Scientist: The target is a DUF674 domain-containing protein from Pentapetalae: MASSLGTVGLKLVIDTKGKMVLYAEARKDFVDFLFNILSLPVGTVTRLLPKQDILGCLGELKEGLENLCSSYIEPSTNKDALLKLFVGISSLSLLLPNLESQSTNLYICKKNSCPLKLGNTPNTRFSSCNHFMRLRLNVANISNTDQQASGVGFVKAVATYMVMDNLIVKPLATASVISLLNESGVQYVGAIEEKEVKIGTDEGLKLLKICLQSKTVLTDLFLREKVGEK

The starting minibinder is: HSSDSEDDEEAAEEFEELIEELEENFLEDLEELNLTPKERKIFRLSFRAMAEFFRKKAKKSPPSEKDVNNLLLQWYLNKQLAREVAQ

A model of the two together, with the target as the first chain:
Amino acid sequence: MASSLGTVGLKLVIDTKGKMVLYAEARKDFVDFLFNILSLPVGTVTRLLPKQDILGCLGELKEGLENLCSSYIEPSTNKDALLKLFVGISSLSLLLPNLESQSTNLYICKKNSCPLKLGNTPNTRFSSCNHFMRLRLNVANISNTDQQASGVGFVKAVATYMVMDNLIVKPLATASVISLLNESGVQYVGAIEEKEVKIGTDEGLKLLKICLQSKTVLTDLFLREKVGEK
Amino acid sequence: HSSDSEDDEEAAEEFEELIEELEENFLEDLEELNLTPKERKIFRLSFRAMAEFFRKKAKKSPPSEKDVNNLLLQWYLNKQLAREVAQ
């Protein structure tokens, strides 16, 4: 079971004529990942800035969480804390595949933005500035503790969710789908296609980048960047 | 109530120095990246908010190894994200 969690599947509903994703049907795993974005430092800006100054679709993601009925939220989850403060450190392992595989040492340069080196070699010299420092990150402590603390996640597993192209999250319901299709102006004869896609844990950084740069995230990720193709 | 309060003070000072070093490193890296003004502002603000979170936590209790690891991980992730966005 743990070995099968290396990928997250979702079903895209695509307007083939417009070449865009109308929405995705998603389960708890994908929705939890999306809401964890709000717990990252970049997600905190949704509380600090006017909506027009927020990058990409972070505002829409926050709006979806705000509007999601509490009955879809796990009882142990403090929705208000997630919306107010930086709290999601425990979920970072989902963004960094292979971080858990070995003990990892990180080395920091005090000058210049040198690349962070991973390894167990003390006294590493940074190539761009010829300085060295030693700072050790114990990856195993971070991974195990964070996964255990966030094992419940944010939303309930029994539900299926409707994720919009701009990452607004709603419960999946027939009435919501019908309303979306009517509002989209899509002619329904032959225009709509369903496509199963998968996203691995190592694509988390790319998804996060697109979240910061676009309001058509699912379209950009799955149709333009073609993530999840075999 | 133990005499370990001097060790706690040293740990807090080292943690604050680490925060300052990581912030300087991040802001310097950020200025060299090909980012829009809006993107640069967002990353600057987000890192400052993260640093303030750790400062506030360190005022409530002495920073632990977990606090140091979390700070380093957040610094690493924010650097990687900014570099990815700049591409």

Every structure and effect on binding here is a model's prediction, not a measurement.

Take N25E/K38E/L45D/R83L. Binder K38 hydrogen-bonds to the backbone of target Q52 and I54, L45 rests on target L49, and N25 and R83 make only slight contact. Is this variant predicted to bind better?

Colleague: No, far worse, with no reliable placement on the target. E38 may be repelled by nearby target D53, and D45 would put charge against a leucine, though neither is tested alone.

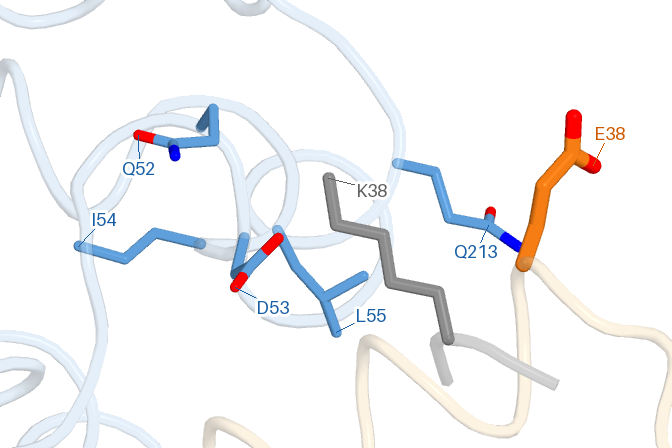
K38E laid onto the earlier pose near target Q52, D53 and I54, with the old side chain gray, the new orange and target residues blue. Dashes in these pictures mark polar contacts in a single prediction; the text follows the consensus of the predictions, so the two can differ.

Scientist: Binder E84 lies against target L205 and K209, and V85 against K209 and Q213. True or false: E84D/V85W weakens predicted binding.

Colleague: True, greatly, and the model cannot settle on a complex. Aspartate may be too short here, or tryptophan too bulky.

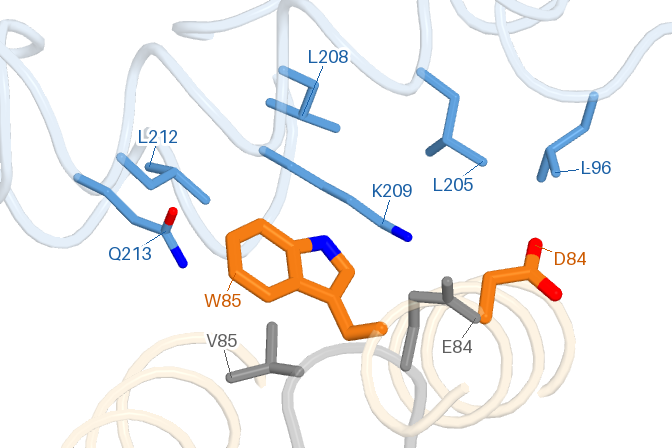
E84D and V85W near target L205, K209 and Q213.

Scientist: A49K/V85P changes that valine again, plus an alanine grazing target T44. Is it an upgrade?

Colleague: No, a large predicted downgrade, again without a dependable pose. Proline lacks a backbone hydrogen-bond donor and may distort the end of helix 3.

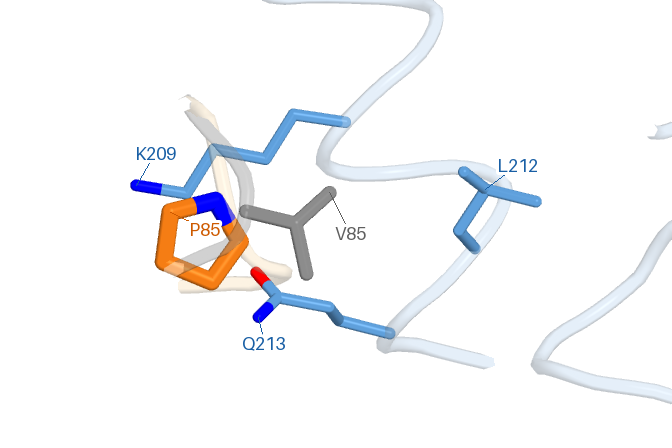
V85P laid onto the earlier pose beside target K209, L212 and Q213.

Scientist: L77M/V85I also replaces a leucine brushing target L92 and L96. Is it predicted to bind better?

Colleague: No, worse. M77 meets target L92 and I85 reaches L212, but the hydrogen bonds from position 85 disappear, which may outweigh the added packing.

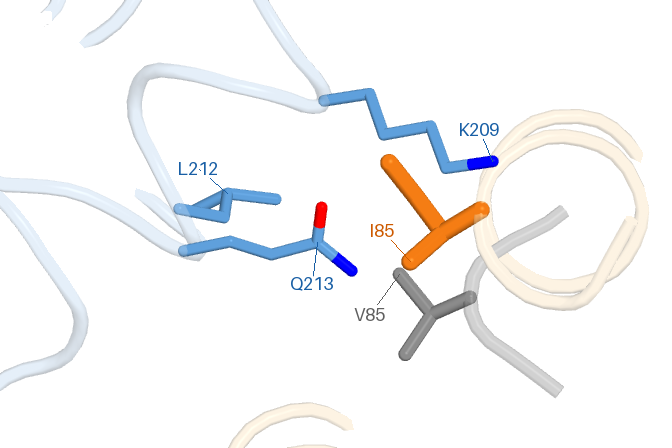
V85I beside target K209, L212 and Q213.

Scientist: Binder I42 touches target V45 and L55, and Q80 touches L205. True or false: I42Y/Q80R weakens predicted binding.

Colleague: False, it improves, and this becomes the running best. Y42 spreads across target V42, V45, L49, I54, L55 and L58, hydrogen-bonding to the V42 backbone. R80 adds target L116 and a bond to the L95 backbone. Both long side chains combine nonpolar surface with a polar tip, so either could help.

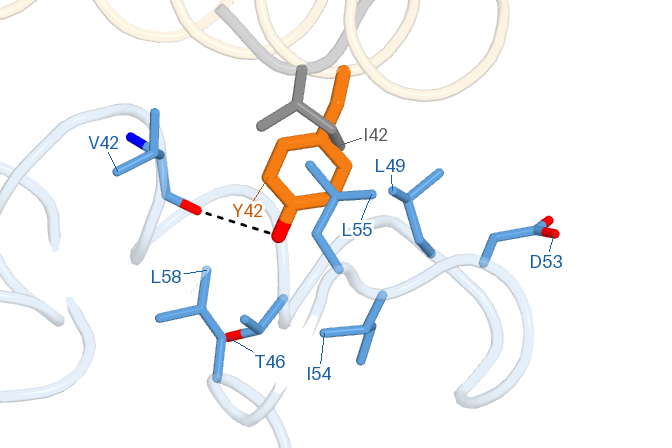
I42Y among target V42, L49, I54, L55 and L58.

Scientist: Binder E21 forms a salt bridge with target K110, L77 contacts L95, and L22 and E39 are peripheral. Is E21G/L22Y/E39Q/L77I an upgrade?

Colleague: No, a predicted downgrade. I77 keeps target L95 and Q39 meets L55, but G21 loses the salt bridge. Glycine may also loosen helix 1.

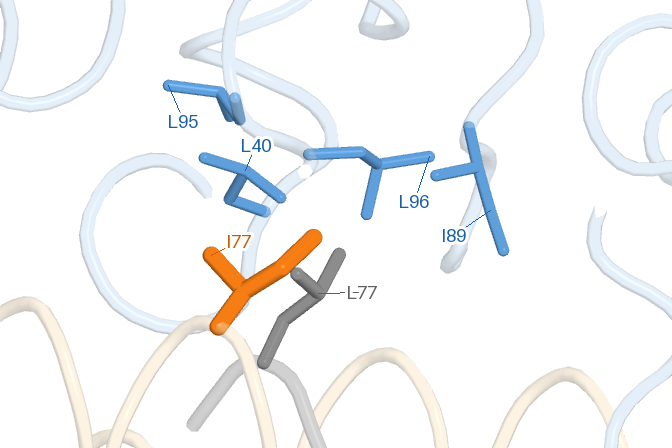
L77I near target L95 and L96.

Scientist: Binder F53 covers target L85 and F86, E65 skims R136, and L81 nestles among V42, L205, L208 and L212. Is F53Y/E65K/L81H predicted to bind better?

Colleague: No, far worse, with no trustworthy pose. Polar histidine probably suits that greasy pocket poorly, and K65 could repel target R136.

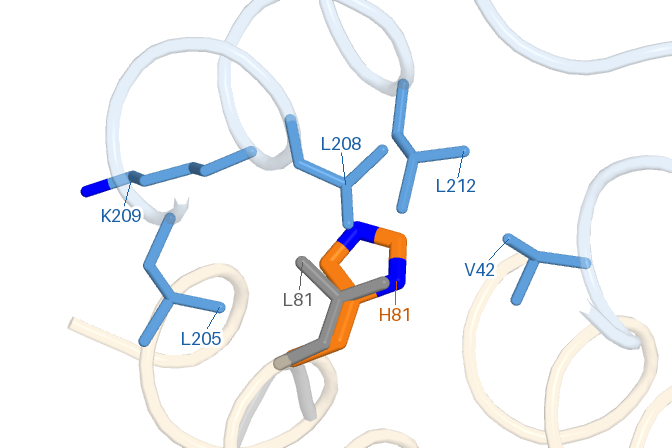
L81H laid onto the earlier pose among target V42, L205, L208 and L212.

Scientist: Binder E21, K38 and V85 contact target K110, Q52 and K209, respectively. True or false: E21Y/K38M/V85T weakens predicted binding.

Colleague: True, severely, and no convincing complex emerges. Tyrosine cannot form the salt bridge, nor methionine donate lysine's hydrogen bond, so lost polar anchors may be responsible.

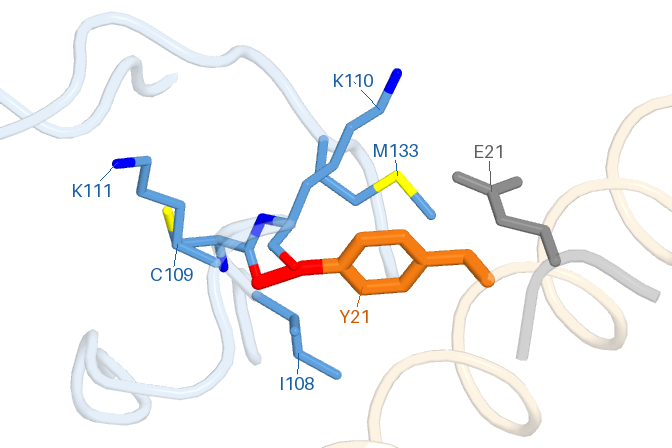
E21Y near target I108 and K110.

Scientist: Consider D29S/Y42F/M50F/N69H. Binder D29 touches target N112, M50 touches P41, and Y42 and N69 bond to the backbone of target V42 and N138. An upgrade?

Colleague: No, a predicted downgrade. F42 and H69 still pack, and F50 keeps target P41, but both backbone bonds go and S29 hardly reaches N112. Those lost contacts may share the blame.

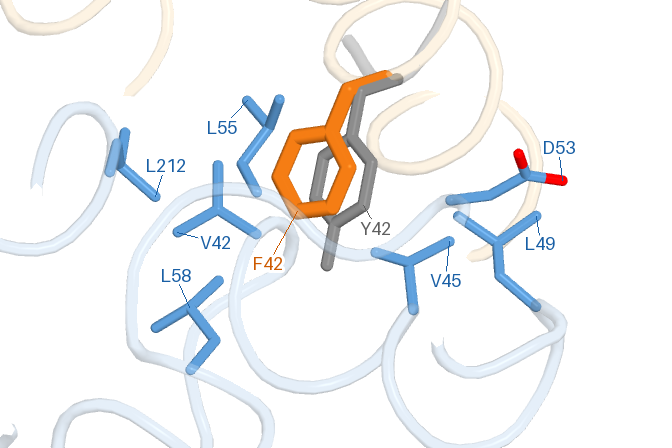
Y42F among target V42, V45, L49 and L55.

Scientist: Binder L72 sits on target L135, L77 on L95, and L81 in its pocket. Is L72V/L77F/L81W predicted to bind better?

Colleague: No, worse, although each touches new residues: V72 adds target L137, F77 adds L92 and L96, and W81 adds I37 and L40. Binder Y42 and E84 lose hydrogen bonds, suggesting that the bulky rings disturb the fit elsewhere.

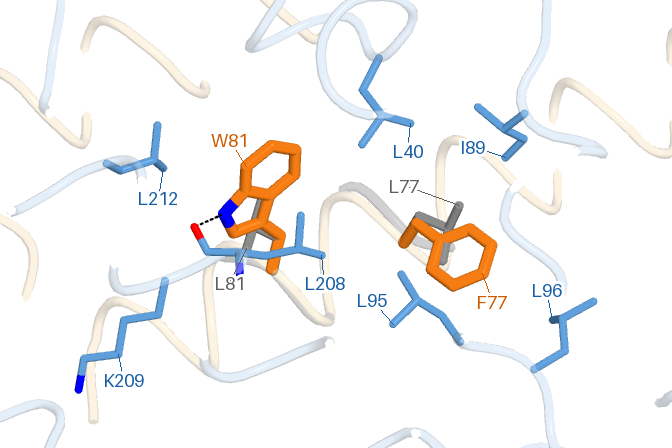
L81W and L77F near target L40, L95, L208 and L212.

Scientist: Y42V/M50L/K66R replaces the broadly packed tyrosine, the methionine on target P41 and a lysine grazing T145. True or false: predicted binding weakens.

Colleague: False, it strengthens, giving a new running best. Binder V42 keeps only target V42 and L55, and R66 remains marginal. However, L50 adds target F86, binder K38 regains its bond to I54, and binder K41 forms a salt bridge with D53. These gains may offset the missing ring.

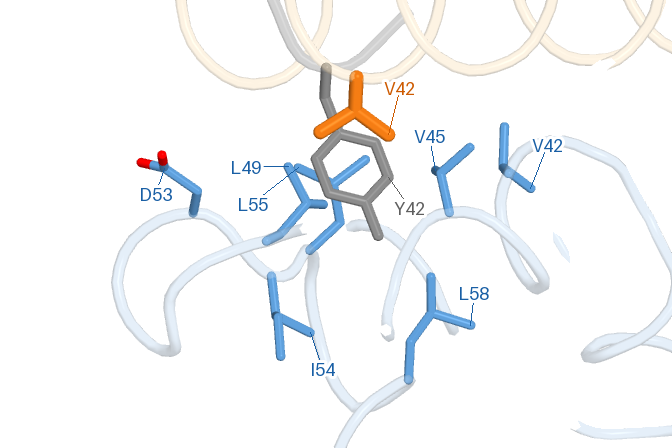
Y42V near target V42, V45 and L55.

Scientist: Binder K38, N69, R83 and E84 hydrogen-bond to target Q52, N138, C114 and K209, respectively. Is K38I/N69D/R83M/E84N an upgrade?

Colleague: No, a large predicted downgrade. I38 retains only target D53, D69 and N84 make faint contact, and M83 lets go. Losing bonds across so much of the interface probably explains it.

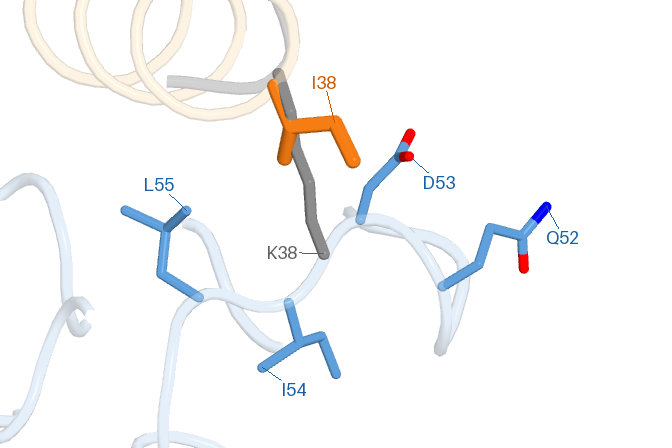
K38I beside target Q52, D53, I54 and L55.

Scientist: Binder N70 grazes target I89, L77 contacts L95, and L81 meets L205, L208 and L212. Is N70H/L77I/L81D predicted to bind better?

Colleague: No, far worse, and its placement is unresolved. Burying aspartate among leucines is the likeliest cost, echoing the variant with histidine there.

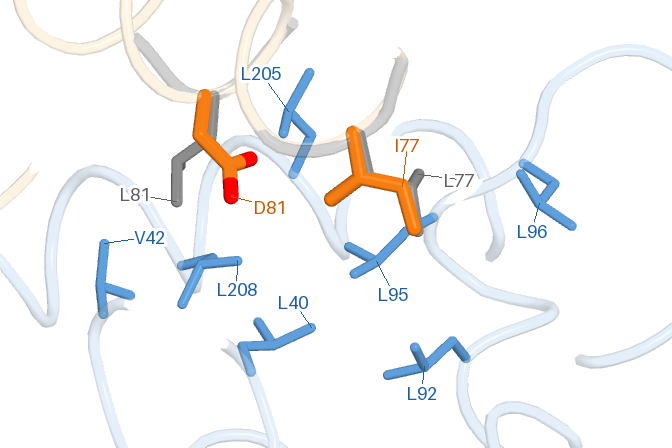
L81D and L77I laid onto the earlier pose near target L95, L205 and L208.

Scientist: Binder E39 bonds to target Q213, L50 covers P41 and F86, and K79 bonds to N112. True or false: E39D/L50F/K79M weakens predicted binding.

Colleague: True, sharply. F50 keeps both partners, but D39 loses its bond and M79 has no stable contact. Binder N25 also loses a bond to target N112, suggesting that polar network matters.

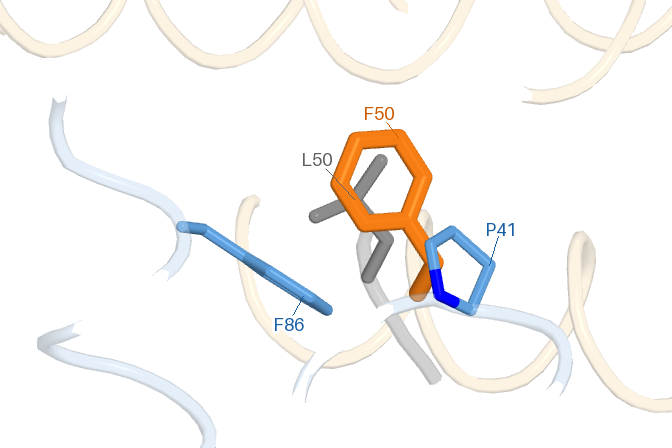
L50F against target P41 and F86.

Scientist: E39K/E84D changes the glutamates contacting target Q213 and L205/K209. Is it an upgrade?

Colleague: No, a large predicted downgrade. K39 still bonds to target Q213 and D84 to K209, but D84 stops packing on L205 and K209, perhaps because it is shorter. Distant contacts with N112 and N138 also vanish, for no obvious reason.

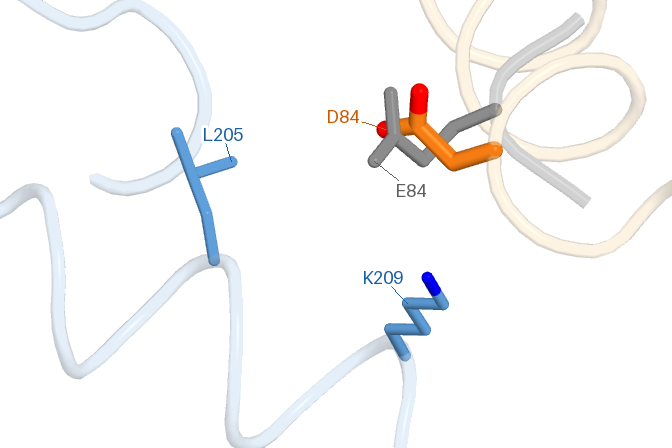
E84D beside target L205 and K209.

Scientist: Binder V42 touches target V42 and L55, R66 skims T145, and Y76 lies on I108, L116 and L118. Is V42I/R66K/Y76R predicted to bind better?

Colleague: No, far worse, and the binder shifts. I42 touches target L49 and L55, K66 stays marginal, and R76 bonds to L99, Q102 and T104 instead. Arginine probably cannot replace the ring on that hydrophobic patch.

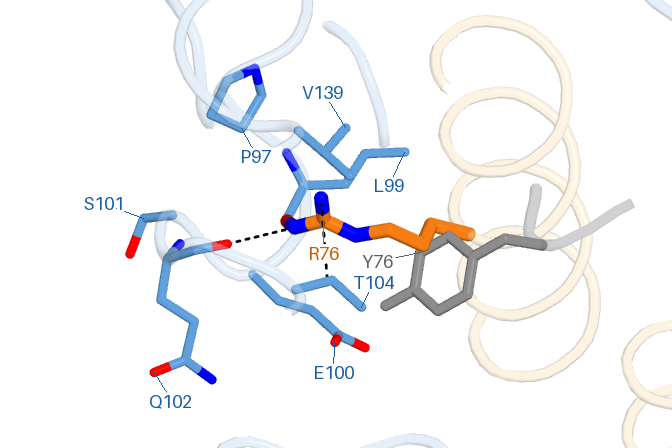
Y76R near target L99, Q102 and T104.

Scientist: Consider D4S/V42Y/F43L/A49Y. Binder D4 has no stable contact, V42 and F43 touch target V42, and A49 grazes V45. True or false: predicted binding weakens.

Colleague: False, it improves, and these mutations are kept. Y42 recovers its broad packing and backbone bond, while Y49 covers target T44, V45, L48 and L85. S4 stays free and L43 makes little contact, so the tyrosines probably drive the gain.

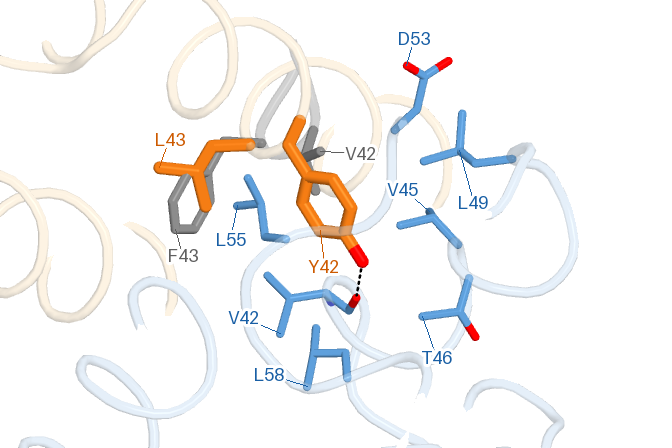
V42Y and F43L near target V42, V45, L49 and L55.

Scientist: Which design is best overall?

Colleague: That one, predicted to bind far better than the start, with a confidently modelled interface. It carries D4S/I42Y/F43L/A49Y/M50L/K66R/Q80R: HSSSSEDDEEAAEEFEELIEELEENFLEDLEELNLTPKERKYLRLSFRYLAEFFRKKAKKSPPSERDVNNLLLQWYLNKRLAREVAQ

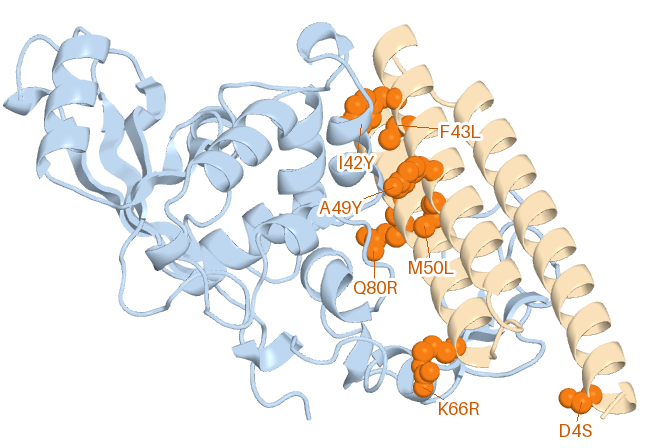
The final complex, with the target pale blue, the binder pale orange and side chains differing from the start as orange spheres.

Scientist: What does this target want from a binder?

Colleague: The predictions favor hydrophobic packing bordered by polar anchors, although every variant combines mutations, so individual roles are inferred. On binder helix 2, they favor tyrosines at 42 and 49 around target V45, with leucine at 50 on P41. Valine at 42 also works in one combination. On helix 3, they favor Y76 on the target's I108 patch, leucines at 77 and 81, long R80, and V85.

The anchors to keep are binder E21 for target K110, K38 for Q52, E39 for Q213, N69 for N138, K79 and R83 around N112, and E84 for K209. They disfavor charge at 45 or 76, polar or oversized residues at 81, shorter side chains at 84, and trading hydrogen bonds for extra bulk.